The target was the ATP-binding region ATPase domain protein from Pseudonocardia.

Target sequence: MLVTIHQPRPDELADVREQVREALRDMDIAPDGEVGAAVVIVADELAVNAVTHARTPFAVSVEPRRDEVGREVVRVAVSDGAWSVQGGPETVTDGRPRLGLPMVRGLSVRWGIETRDEGKTVWADVRR

Starting minibinder sequence: SALRRIFEILMEFINSFKRILANGGSASSAEEIRELFENARRQIEAVAKDLDPDEQRYLREIYLAFIFMLKRLLQ

Here is the predicted structure of the unmutated complex.
């Protein structure tokens, strides 16, 4: 399981991707395979959302889990300090397609948002 | 910028793919999807010549992630 903390700046995104690749290797998932690539892209899209909209420090986590029927998934989660949710799973706020959210939905079996008093967590499960 | 062009190519691909799926999918849809994917791949590869090695690695990950998504949608 990986947990890393990042500043809300675009130049942090390369490090997010590399840390996720290292976590995948530790889980015996090739980062340059289809599953590994899907995880890296999901993590990048969630982190871009934190950099763009939350503007707080954010945490990235990657961990193995099982879905509701016992199949292995990789959960990617990004947690930040913004208590308001901007956009949802199906939200198109300006009427234009959002490439990042469609990618997360297409690559994951489930995704969601957990809101807390001091922030939120956006998560997605990629089937292994 | 090169990454912006790649984003635009992916947007066109996603929109075209959605149209094919909205038409209910058929045997000819598999051929249309293959051609759509190959065309997007060629356009992305043309832009990829200008990317540095780290950007090229990320582009390959985008490519693999699209394959992953397509395989799930066609199951």

Every structure and outcome described here was computed, not measured in an experiment.

## Mutant 1: Y58F and F68V

Changing the binder's third helix with Y58F and F68V gave a far better predicted binder. The starting design had no reliable placement on the target. Now binder F58 lay against target R17, V40, I41 and D44, while binder V68 met target E34 and L107. Losing a hydroxyl may have suited the partly nonpolar first patch, and losing bulk may have suited the second, but the two effects could not be separated. Both changes were kept.

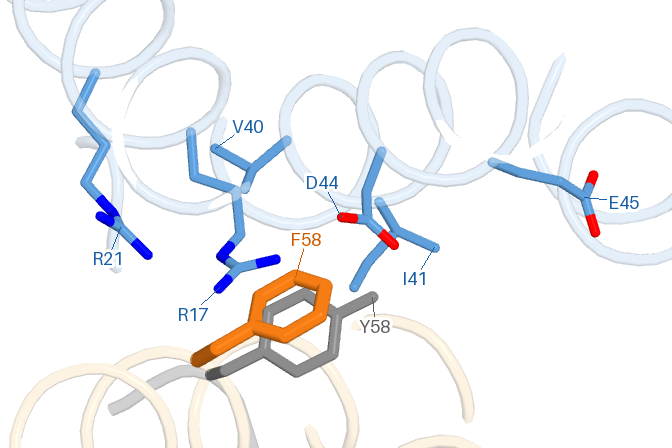
Y58F is shown beside target R17, R21, V40, I41, D44 and E45, with the old side chain gray, the new one orange and target residues blue. The close-ups each come from a single predicted structure, whose polar contacts are dashed; a bond that most other predictions lack is treated as absent in the text.

## Mutant 2: I62L and R72M

With I62L and R72M, the modelled interaction became much weaker. In the best design so far, binder I62 touched target I41, and binder R72 hydrogen-bonded to the backbone of target G106 and L107. Methionine cannot donate those bonds, which may explain why the mutant had no dependable binding position, although the leucine could also have contributed. The pair was dropped.

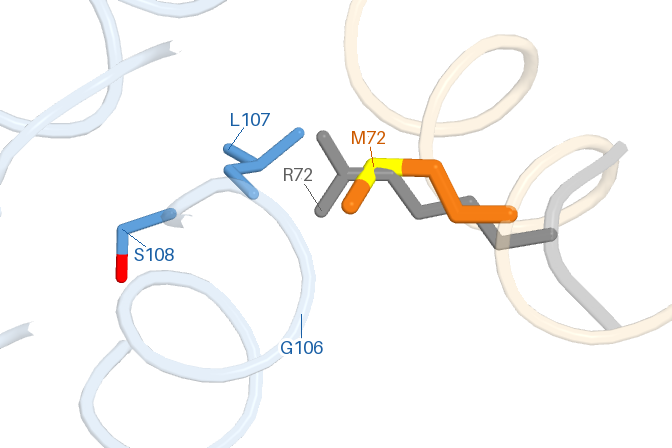
R72M is shown near target G106, L107 and S108.

## Mutant 3: F7Y and L64D

F7Y together with L64D made a far poorer predicted binder and was discarded. Binder F7, in the first helix, had rested on target I41 and M103, and binder L64 on target D32, G33 and A37. The mutant could not be placed with confidence. Aspartate may have been repelled by target D32, but the tyrosine's share of the loss remained unknown.

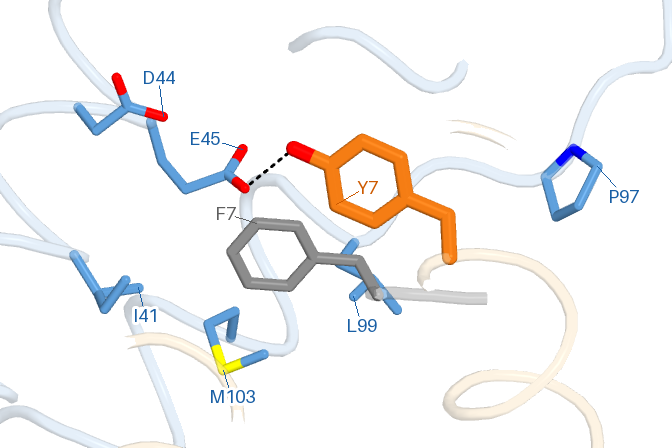
F7Y appears with target I41, D44, E45, P97, L99 and M103.

## Mutant 4: F66N

The modelled interface deteriorated sharply with F66N. Binder F66 had leaned on target M103, and with asparagine there, no convincing arrangement of the complex emerged. A small polar amide probably replaced the ring poorly, whether against the methionine or within the binder's own fold. Phenylalanine stayed.

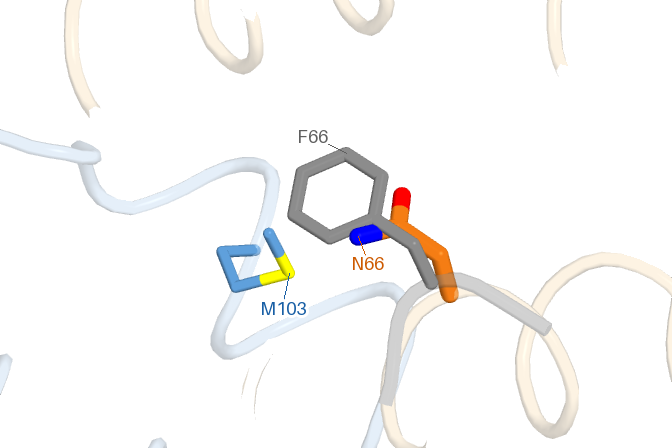
F66N is drawn next to target M103.

## Mutant 5: F7K and I62L

Combining F7K with I62L strengthened the modelled interaction. Binder K7 gave up the old ring's contact with target I41, but still touched M103 and formed salt bridges with target D44 and E45. Binder L62 retained the contact with target I41 and added M103.

Lysine, a hydrocarbon stem with a charged tip, plausibly suited this border between nonpolar and acidic surfaces, though neither change was tested alone. Both were carried forward. Since leucine was acceptable here, R72M became the likelier cause of the loss in mutant 2.

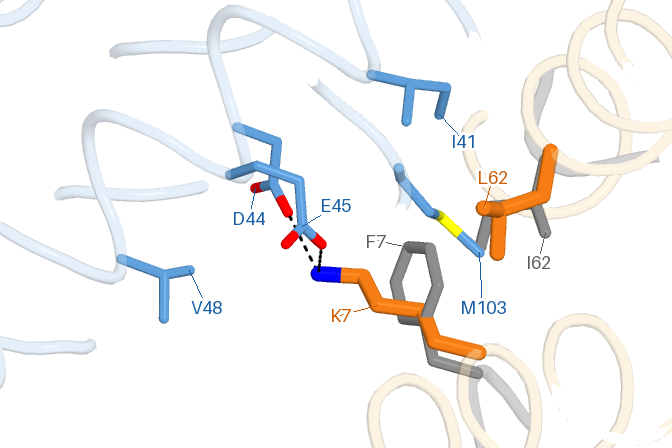
F7K and I62L are shown among target I41, D44, E45, V48 and M103.

## Mutant 6: R57D and M69F

The mutant carrying R57D and M69F was a much poorer predicted binder. Binder R57 had formed a salt bridge with target E18 and lain against target R21, despite their like charges. Aspartate lost the bridge and only grazed R21. At binder position 69, phenylalanine kept target M103 and G106 but exchanged L107 for P102.

The first helix's contacts shifted too: binder K7 and M11 left target M103 for L99 and P97, respectively, and binder L10 also reached target L99. The charge reversal, the bulky ring or both could have been responsible, and neither was kept.

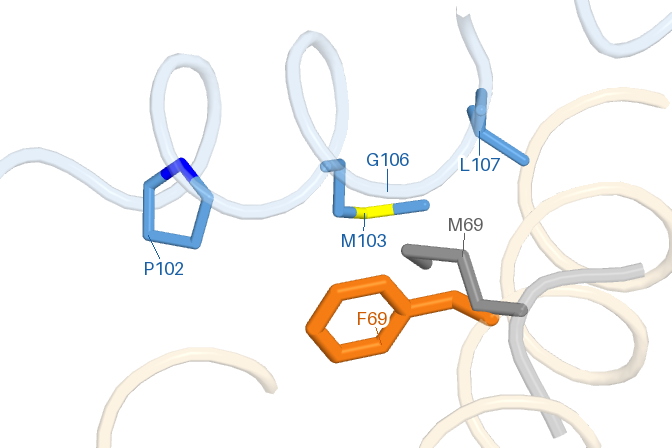
M69F appears beside target P102, M103, G106 and L107.

## Mutant 7: E8Q

E8Q left the modelled interaction essentially unchanged. Neither glutamate nor glutamine at binder position 8 made a consistent contact with the target, so removing the charge presumably had little to act on. The change was not adopted.

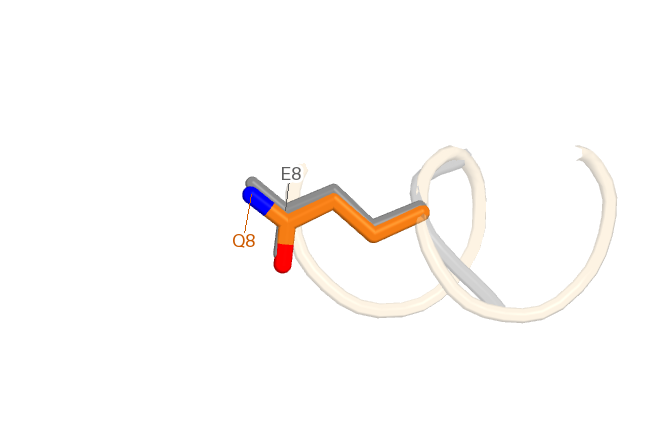
E8Q is shown with no target residue near enough to draw.

## Mutant 8: E61S and K71H

After E61S and K71H, the modelled interface deteriorated greatly. Binder E61 had formed a salt bridge with target R21 while touching A37 and V40, and binder K71 had paired with target E34. Serine is short and histidine mostly uncharged, so both bridges were probably lost, although the mutant's placement was too uncertain to show this. The best design so far kept E61 and K71.

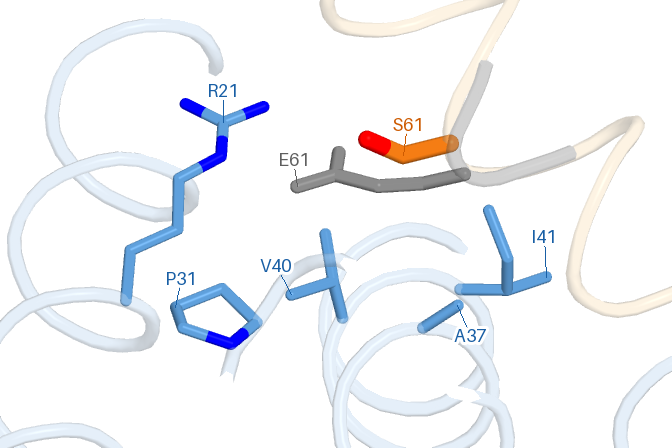
E61S, laid onto the earlier design's pose, is shown with target R21, P31, A37, V40 and I41.

## Mutant 9: E61L

E61L alone produced a far poorer predicted binder and was set aside. Leucine preserved the contacts with target A37 and V40 and added I41, but could not pair with target R21. Elsewhere, binder D54 lost its own bridge to target R21 and its contact with A14, and binder K7 lost its bridge to target E45. The extra nonpolar contact apparently did not make up for the disturbed network of charges.

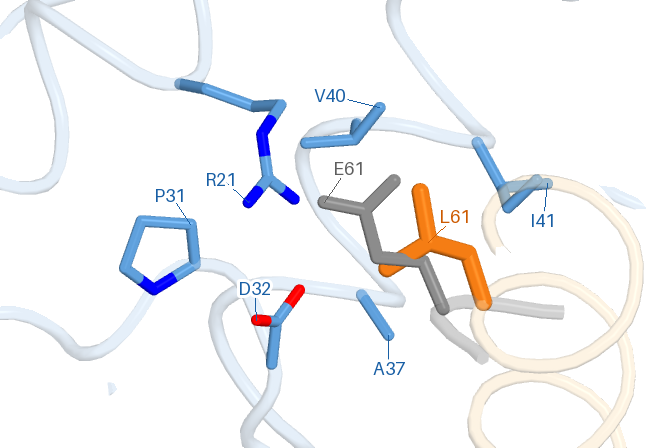
E61L is drawn with target R21, P31, D32, A37, V40 and I41.

## Mutant 10: A65G

The modelled interface improved with A65G. Binder A65 had pressed against target I41 and L107, whereas glycine only brushed them. These contacts did not explain the gain, and glycine usually makes a helix less stable. One possibility is that removing the methyl group let the third helix settle more comfortably on the target. G65 became part of the best design so far.

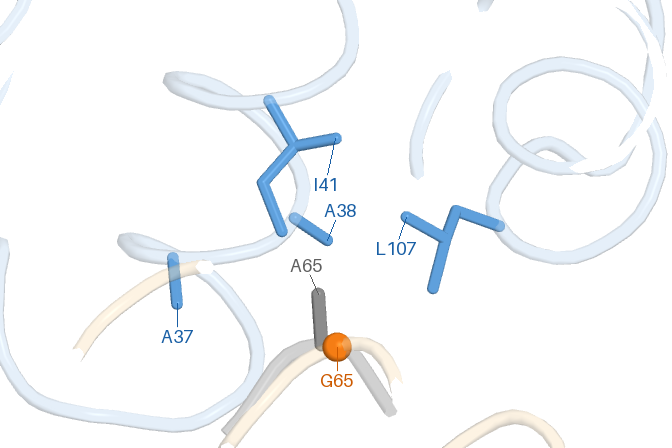
A65G is shown near target A37, A38, I41 and L107.

## Mutant 11: F58D and L64Y

Pairing F58D with L64Y greatly weakened the modelled interaction and left the binder without a trustworthy position. Binder F58 had covered target R17, V40, I41 and D44, so aspartate would have removed nonpolar surface and brought a negative charge near D44. Tyrosine may also have been too large for binder L64's place against target D32, G33 and A37. Either could account for the result, and both were rejected.

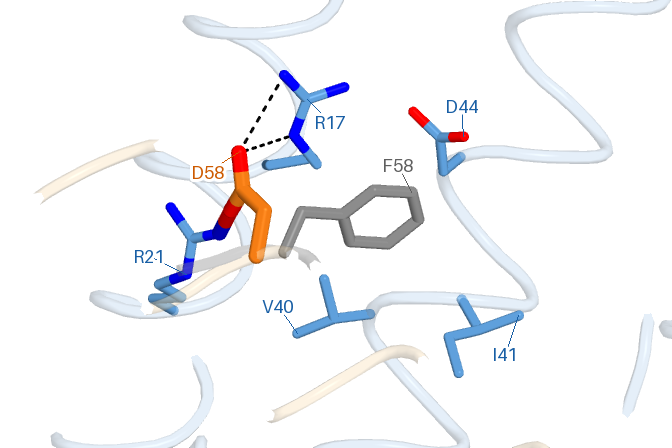
F58D appears among target R17, R21, V40, I41 and D44.

## Mutant 12: L62Y

L62Y yielded a much poorer predicted binder. In the best design so far, binder L62 now touched only target I41. Tyrosine reached both I41 and M103, but binder L64 lost its contact with target D32, and binder R72 no longer rested on target L107. The larger, more polar side chain may have nudged the helix out of its fit. Leucine was retained.

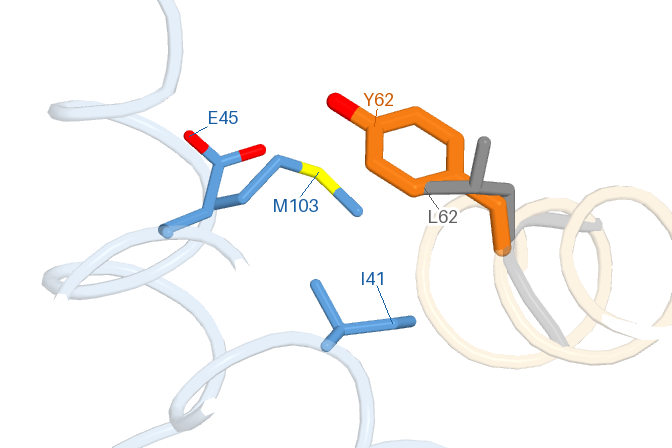
L62Y is shown beside target I41, E45 and M103.

## Mutant 13: M11L and E12D

With M11L and E12D, the modelled interface was about as good as before. Leucine at binder position 11 touched target P102 and M103 just as methionine had, suggesting that either nonpolar side chain could serve. Binder position 12 had no lasting target contact with either acid. Neither change was carried forward.

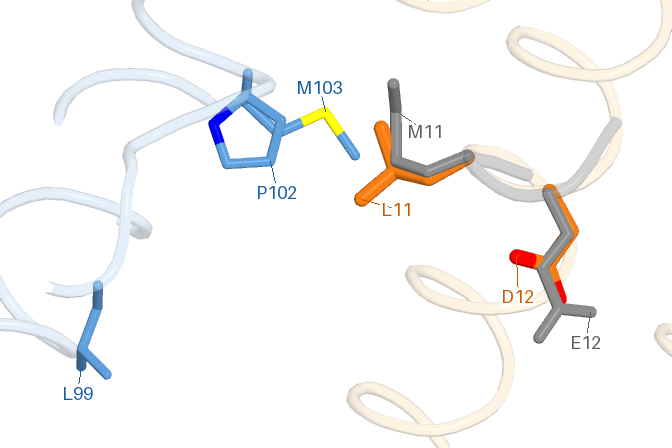
M11L and E12D are drawn with target L99, P102 and M103.

## Mutant 14: E45A and I67L

The binder changes E45A and I67L made no appreciable difference to the modelled interaction. These positions, in the second and third helices respectively, did not steadily engage the target before or after, which probably explains their tolerance. The best design so far stayed as it was.

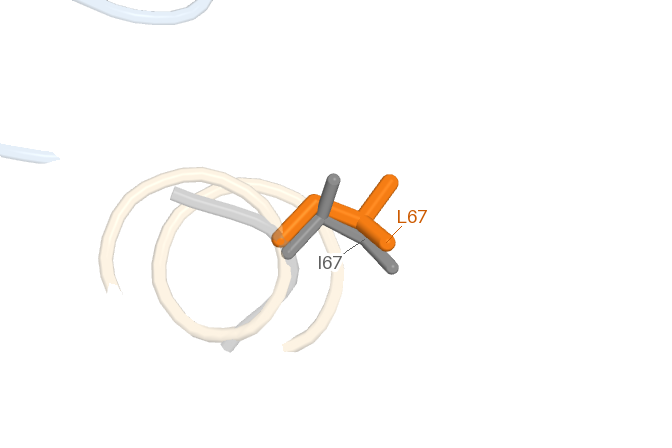
I67L is shown without target residues, as none lay close enough.

## Mutant 15: K7R and M11Q

The modelled interaction grew weaker with K7R and M11Q. By this stage, binder K7 formed a salt bridge with target D44 and touched M103. Arginine bridged to both D44 and E45 but left M103. Glutamine at binder position 11 also lost target M103, keeping only P102. Uncovering that methionine may have cost more than the added bridge returned, though the loss could not be assigned to either change. Both were dropped.

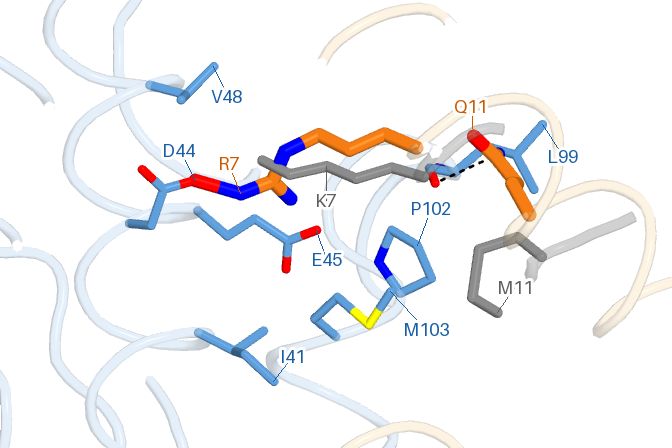
K7R and M11Q appear with target I41, D44, E45, V48, L99, P102 and M103.

## Mutant 16: E8Q and V68I

E8Q with V68I gave neither a better nor a poorer predicted binder. Binder position 8 again lacked a regular target partner. Binder I68 met target E34 and L107 as valine had, and binder L64 lost its contact with target D32 at no evident cost. Position 68 seemed to have room for an extra carbon, but the pair was not adopted.

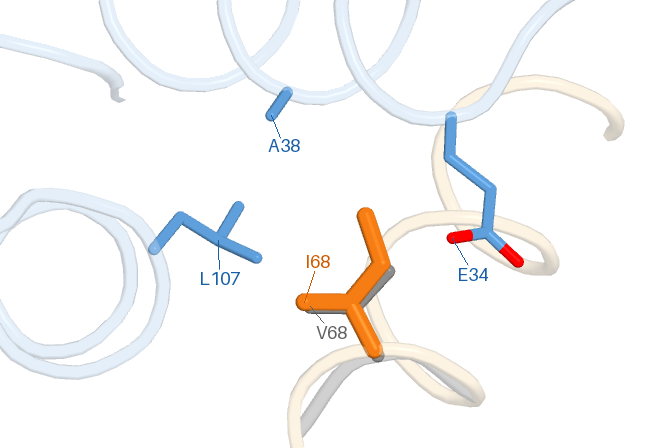
V68I is shown near target E34, A38 and L107.

## What this target wants from a binder

The best design overall was mutant 10, which carried F7K, Y58F, I62L, A65G and F68V. It was a far better predicted binder than the start, with a confidently modelled interface.

Final sequence: SALRRIKEILMEFINSFKRILANGGSASSAEEIRELFENARRQIEAVAKDLDPDEQRFLRELYLGFIVMLKRLLQ

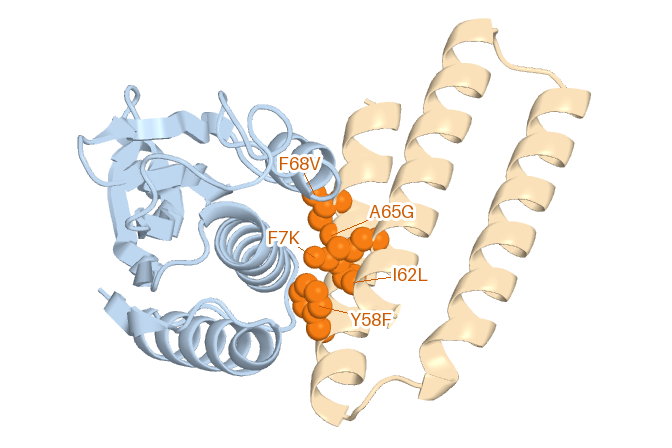
The whole final complex is shown with the target pale blue, the binder pale orange and the side chains that differ from the start as orange spheres.

The predictions favored a third helix with a closely fitting nonpolar face. Binder F58 and L62 covered the patch around target I41, binder L64 lay by target G33 and A37, and binder M69 and V68 met target L107. Isoleucine also served at binder position 68, while glycine was preferred to alanine at 65 and phenylalanine to asparagine at 66.

Around that face, the favored design placed complementary charges: binder D54 with target R17 and R21, binder R57 with target E18, binder E61 with target R21, and binder K71 with target E34. Binder R72 hydrogen-bonded to the backbone of target G106. On the first helix, the predictions favored lysine at position 7, reaching both target D44 and M103, and methionine or leucine at 11 against target P102 and M103.

The clearest changes to avoid were E61L, L62Y and F66N, each of which greatly weakened the modelled interaction on its own. Paired changes also argued, less decisively, against aspartate at binder positions 57, 58 or 64, against a ring at 69, and against giving up K71 or R72. In these predictions, a new contact was no guarantee of improvement, especially when existing ones were lost elsewhere.